# Mutating a nanobody against a fumarylacetoacetase-like protein

The target was a fumarylacetoacetase-like C-terminal domain-containing protein from Bacillaceae, and the binder was a nanobody (VHH).

Target sequence: MNVQLRLAGVRGMIEAEAAPQSGTVRWHGRMHRMEELEWAAPVGGAMYGVAWNDRLEWERCFERMHQPPYRKPPEGPVLYMKPANTINAHRRPVFLPPGVNELRAVPALGLVIGRTAARVQPGRALDYVDGYTIVNDFSIPHEQRYRPAVKEQARDGFAPVGPWIVPKREAPPLSALSVRVYVNGLLVQQAGAGRFRRPVEQWLADVTDFMTLYPGDVLFFGWPADAPLAAAGDVVRVEIEGVGVLENRLAREEGGEER

Starting nanobody: EVQLQESGGGLVQAGGSLRLSCAASGSISSIHSMGWYRQAPGKQREVVAVINNEDFTYYVDSVKGRFTISRDNAKNTVYLQMNSLKPEDTAVYYCNVRLGLSASSAEWGKGTLVTVSS

Structure prediction before any mutation:
Amino acid sequence: MNVQLRLAGVRGMIEAEAAPQSGTVRWHGRMHRMEELEWAAPVGGAMYGVAWNDRLEWERCFERMHQPPYRKPPEGPVLYMKPANTINAHRRPVFLPPGVNELRAVPALGLVIGRTAARVQPGRALDYVDGYTIVNDFSIPHEQRYRPAVKEQARDGFAPVGPWIVPKREAPPLSALSVRVYVNGLLVQQAGAGRFRRPVEQWLADVTDFMTLYPGDVLFFGWPADAPLAAAGDVVRVEIEGVGVLENRLAREEGGEER
Amino acid sequence: EVQLQESGGGLVQAGGSLRLSCAASGSISSIHSMGWYRQAPGKQREVVAVINNEDFTYYVDSVKGRFTISRDNAKNTVYLQMNSLKPEDTAVYYCNVRLGLSASSAEWGKGTLVTVSS
């Protein structure tokens, strides 16, 4: 399949032919093993996550949403940001801060915006999308739900994105997408687009009703229910069939203590 | 609660073999996977091998074909057979069990030193 990728130390986007099942990419007639490449994130715009789109998470939290202080569930989009310092790449380490023993790894589908999108109609929403990528949304586990958890979510490298961008015409139908998450080669989470509360086209319309998205921005949609926790030394792999495989090793920050 | 008892570390010459054991006791009916991690001096801890309750196995590339993980369900013990040992295998090896699908359910051993001399 044809993909757009970036490599560390190489200027510009590379157009390549990927064979994910054999772990290879080819461009300019040369075959490369993916494990031998130094990857860079294929995106550099603003990154927005859509909260409360996972039907399973919604169902598990539904009763709490009717309790004080909320009194009712959110009716419109709830967004959060992963700032630029969080952007990370395939096969780069994700560091646990001192005193932190685990990170939550939330797999997500990323929509890469290709055209300025404002007040888009749901039936035209994908016209504004260049392609798809994978996001692994890392955070320090926390219970704060009604204020930004910046210290927990916005650490350097906590949003790996990649390995590449799949042009939308190269991807399977969004309704058929499935995600698998592996920790140390063992399957720990499986989900699909059937768990989304709304189609991504509808979310894009809802979000652009009140804000503009620009080329290079990413709107991403996570599967937080049953998302794994991982420790230093673990390898976390996110596979979205027809999109790719995003993998990161967890490690301790320099000077961190093992618990 | 699960308690872990590691054994089998020691000094071995390159090309040699060792077998590590880790026995689990306590609330063992909830174990989903068992595994081995290692940490060399001045290096980050890394996964070596993991086996789950369906006997699926995982190995880091550097040990594939040389190391074999196995378990004895009757004894709630995980083993790591380490063959064709290299000096770069020198590390403290830690047993790990997971009581669920997340790291927060994990229990760790105190580690056993493996030294591979050239």

The site on the target included strand and loop residues from V183 to V188 and from A227 to V235, along with E102, A251, R252 and E258. Numbering is sequential along each chain and follows no antibody scheme. All structures and binding changes were computed rather than measured.

In the starting model, the nanobody's framework supplied much of the interface. Its Y37 hydrogen-bonded to target N184 and D234, Q44 lay against target A251 and R252, R45 formed a salt bridge with target E258, and V47 shared a backbone hydrogen bond with target G233. CDR2 and CDR3 made further contacts. Each mutant was made from, and compared with, the best design so far, called the parent.

## R98D

Binder R98, in CDR3, formed a salt bridge with target D234. When it became aspartate, computed binding went down sharply, and the parent was retained. The mutant could not be placed reliably on the target. Reversing the charge probably turned an attraction to D234 into a repulsion.

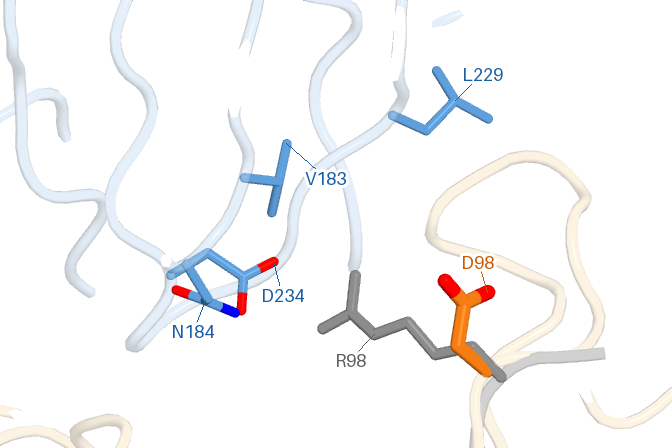
R98D laid onto the parent's pose, with the old side chain in gray, the new one in orange and target V183, N184, L229 and D234 in blue. Only one of the repeated predictions is pictured each time, with dashes for its possible hydrogen bonds; only those that persist from model to model count as bonds in the text.

## R98Y

The same arginine, the partner of target D234, was next changed to tyrosine. This mutant ranked worse and was dropped. It too lacked a dependable pose. Tyrosine is large and can hydrogen-bond but is neutral, which suggests that the positive charge itself mattered.

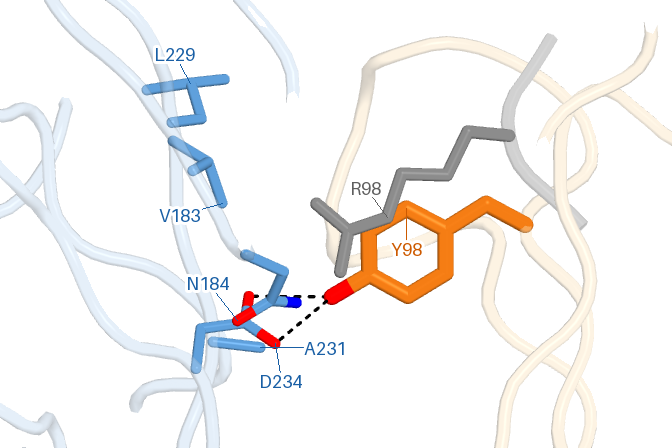
R98Y with target V183, N184, L229, A231 and D234.

## A103T

Binder A103, in CDR3, shared a backbone hydrogen bond with target L229 and rested against A230 and A231. With threonine there, the modelled interface improved, and A103T was carried forward.

T103 only grazed target L229. Binder Y58 gained contact with target L186, binder S102 shifted from target L229 to D226, and binder S104 lost its hydrogen bond to target E102. The loop may have settled more favorably, but threonine's own contacts did not explain the gain.

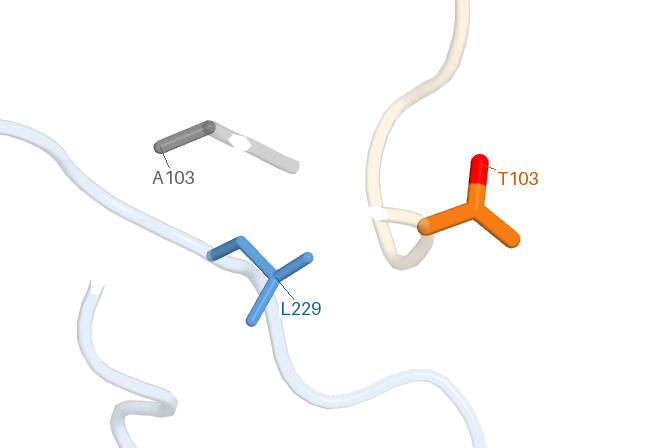
A103T beside target L229, with the old binder laid onto the new pose.

## A106T

Further along CDR3, binder A106 lightly brushed target E102. The predicted effect of threonine here was negative, so alanine stayed. T106 hydrogen-bonded to target E102 through both backbone and side chain, leaving the decline unexplained. In general, a new hydrogen bond need not help, because both partners give up bonds to water.

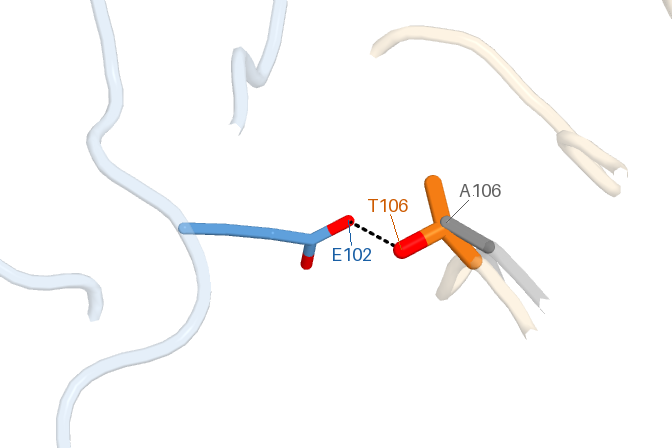
A106T with target E102.

## G100R

Binder G100, in CDR3, had no consistent contact with the target. Its arginine mutant was a far poorer predicted binder and was discarded. No reliable pose emerged. Glycine permits backbone angles and tight spaces that other residues tolerate badly, so arginine may have distorted the loop.

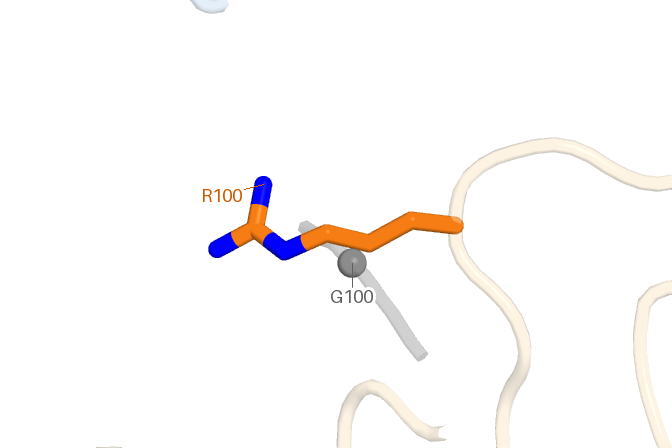
G100R, with no target residue near enough to be drawn.

## S102R

Binder S102, in CDR3, lay against target D226, and its backbone hydrogen-bonded to target R104. Computed binding went up with arginine in its place, and this mutant became the parent.

R102 stayed against target D226, hydrogen-bonded to the backbones of target V188 and D226, and paired its own backbone with that of target L229. Elsewhere, binder N52 replaced Y58 against target L186, and binder R45 lost its hydrogen bond to target A232. The long side chain and the backbone pairing plausibly helped anchor CDR3.

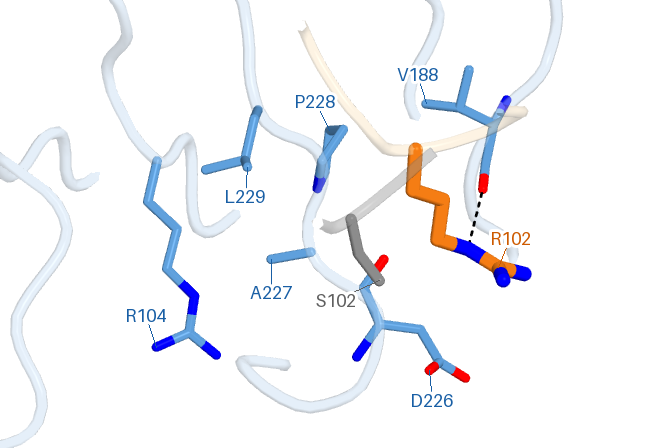
S102R with target R104, V188, D226, A227, P228 and L229.

## A106T in the R102 background

In the new parent, binder A106 no longer touched the target consistently. The change to threonine now ranked far worse and was again rejected. The mutant had no trustworthy pose. Since threonine was unfavorable in both backgrounds, its branched side chain may have suited the shape of CDR3 poorly.

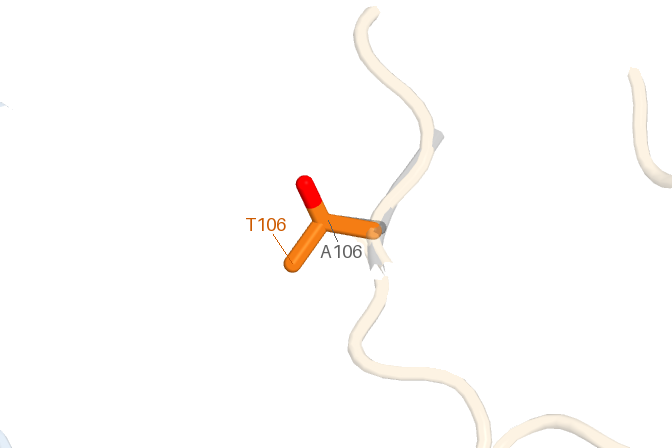
A106T laid onto the parent's pose, with no target residue close enough to show.

## N52Y

Binder N52, in CDR2, sat against target L186. On its mutation to tyrosine, the modelled interface deteriorated greatly, and asparagine was kept. The new contacts were too uncertain to read, but the ring may have been too bulky for the space beside L186.

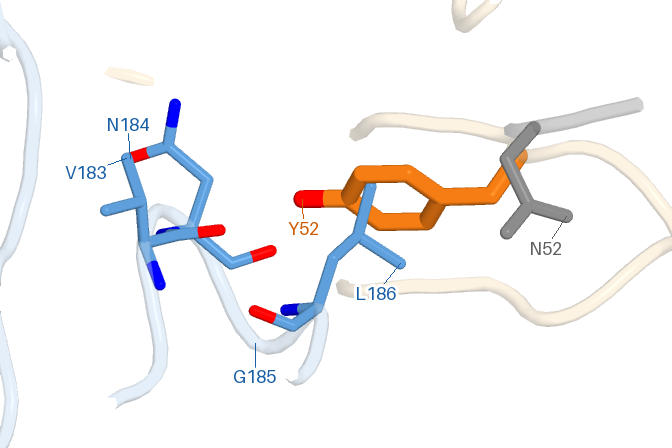
N52Y laid onto the parent's pose near target V183, N184, G185 and L186.

## Y58L

Binder Y58, in CDR2, covered target N184 and G185. Substituting leucine had a strongly negative predicted effect, leaving the parent unchanged. No convincing binding arrangement was found. A flat ring can lie closely over the exposed backbone at a glycine, a fit that branched leucine probably could not reproduce.

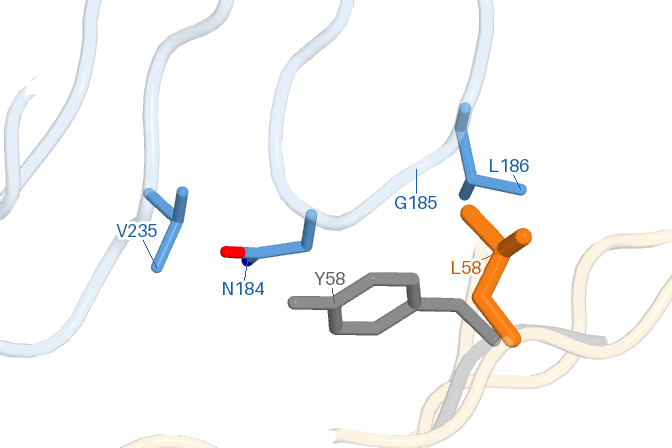
Y58L laid onto the parent's pose near target N184, G185, L186 and V235.

## Y58Q

The tyrosine over target N184 and G185 was then exchanged for glutamine. Computed binding went down steeply, and Y58 remained. The pose was again unreliable. Neither a hydrophobic nor a polar substitute served, pointing to the aromatic side chain's shape as the likely requirement.

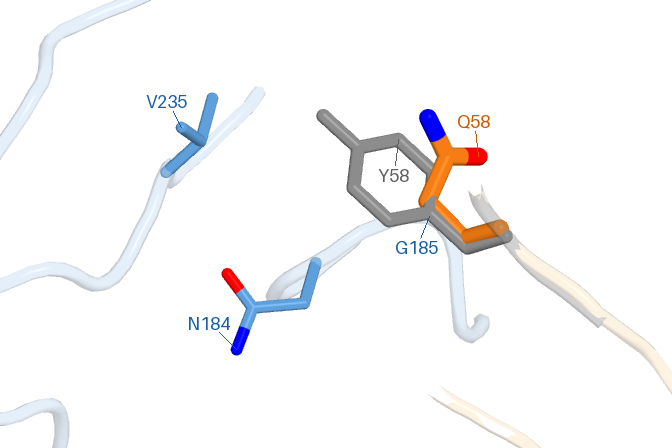
Y58Q laid onto the parent's pose near target N184, G185 and V235.

## V50A and T103F

This mutant combined V50A in CDR2 with T103F in CDR3. Binder V50 had rested on target L186, while T103 had only skimmed target L229. The result was a far better predicted binder, and both mutations were carried forward.

A50 still touched L186, and F103 nestled against target V183, V188 and P228. Binder R45 regained its hydrogen bond to target A232 and binder S105 engaged target E102, although binder R102 lost its side-chain hydrogen bonds. Burying a ring against a hydrophobic patch is a plausible explanation, but neither mutation was tested alone, so the credit could not be divided.

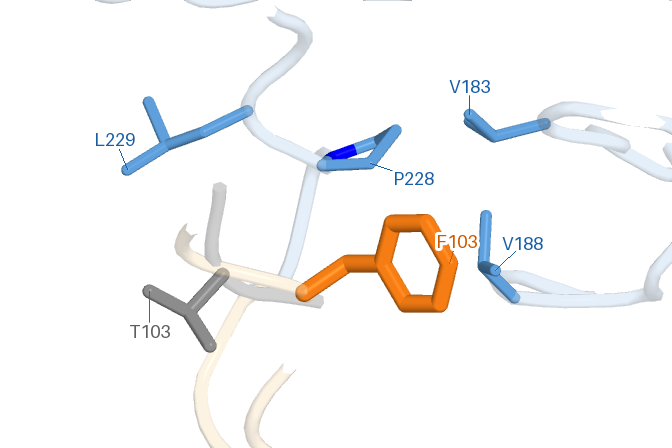
T103F with target V183, V188, P228 and L229.

## S33V

Binder S33, in CDR1, made only glancing contact with target L186. The valine mutant ranked far worse and was set aside. V33 fitted against L186, binder R102 gained contact with target D226, and binder S105 lost its packing against target E102. These modest changes did not account for so large a decline.

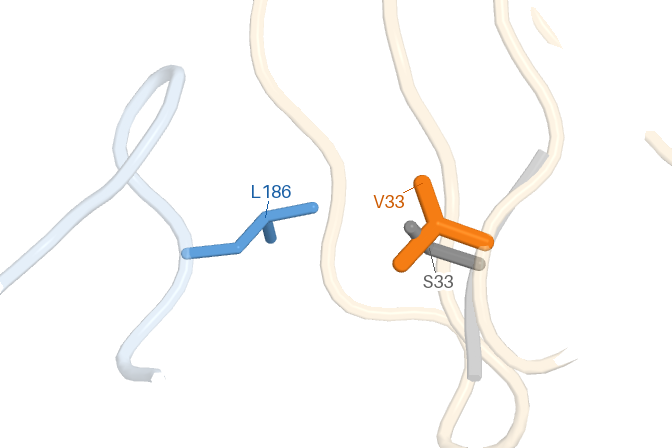
S33V with target L186.

## R102K and S104G

Two CDR3 mutations, R102K and S104G, were made together. Binder R102 had shared a backbone hydrogen bond with target L229, and binder S104 had just reached target E102 and L229. Computed binding was essentially unchanged, so the parent stood.

K102 lay against target D226. The backbone bond to target L229 passed to binder F103, and the one to target E102 passed from binder S105 to A106. The loop apparently traded contacts for others of similar value, though opposing effects of the two mutations could also have cancelled.

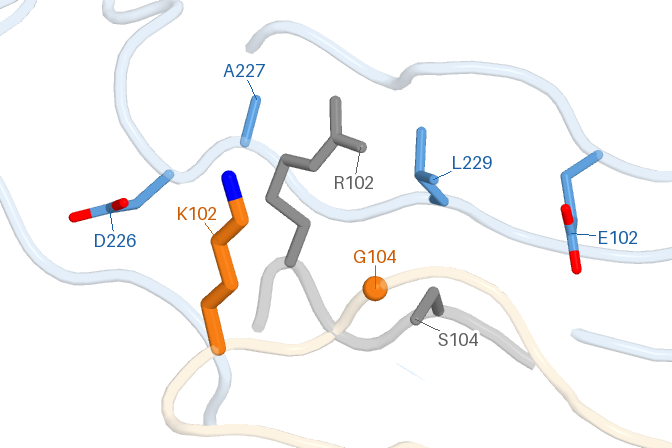
R102K and S104G with target E102, D226, A227 and L229.

## F103Q

Binder F103 occupied the patch formed by target V183, V188 and P228. The modelled interface deteriorated when it became glutamine, and phenylalanine was retained. Q103 kept only the contact with V188, while binder R102 came near the like charge of target R104. A polar amide probably covered this nonpolar surface less well than the ring had.

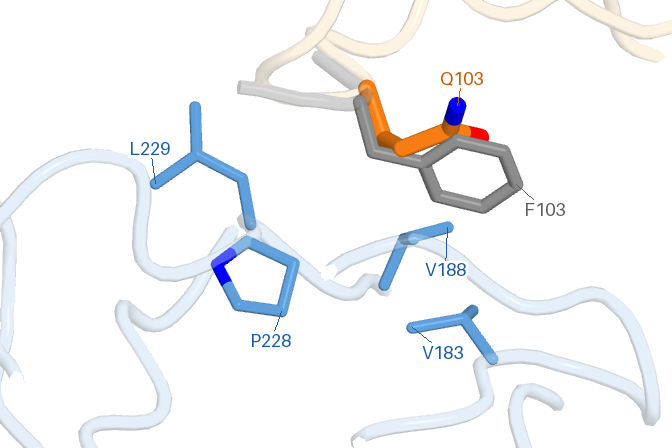
F103Q with target V183, V188, P228 and L229.

## The final design

The best design was the parent established by V50A and T103F. Relative to the starting nanobody, it carried V50A, S102R and A103F, the last by way of threonine. It ranked far better than the start, and its interface was predicted with confidence.

Final nanobody: EVQLQESGGGLVQAGGSLRLSCAASGSISSIHSMGWYRQAPGKQREVVAAINNEDFTYYVDSVKGRFTISRDNAKNTVYLQMNSLKPEDTAVYYCNVRLGLRFSSAEWGKGTLVTVSS

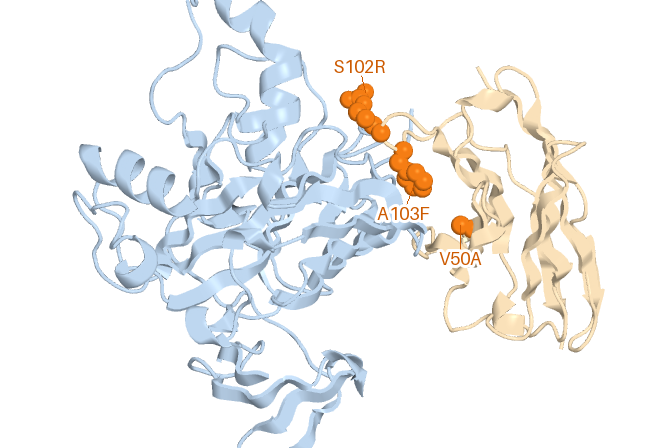
The final complex, with the target in pale blue, the binder in pale orange and the side chains that differ from the start as orange spheres.

## What this target wants from a binder

The predictions favored arginine at binder position 98 facing target D234, tyrosine at 58 over target N184 and G185, and a hydrophobic ring at 103 against target V183, V188 and P228. A long, positive side chain suited binder position 102, where lysine matched arginine when accompanied by S104G. Compact residues at binder positions 50 and 52 met target L186, while the CDR3 backbone bonded to target L229 and E102. Framework Y37, Q44, R45 and V47 completed the interface, though none was tested by mutation.

The predictions disfavored an acidic or neutral replacement for binder R98, loss of the ring at 58, and glutamine in place of F103. They also argued against enlarging binder S33, N52, G100 or A106, at least with the residues tried, even where the larger side chain made new contacts.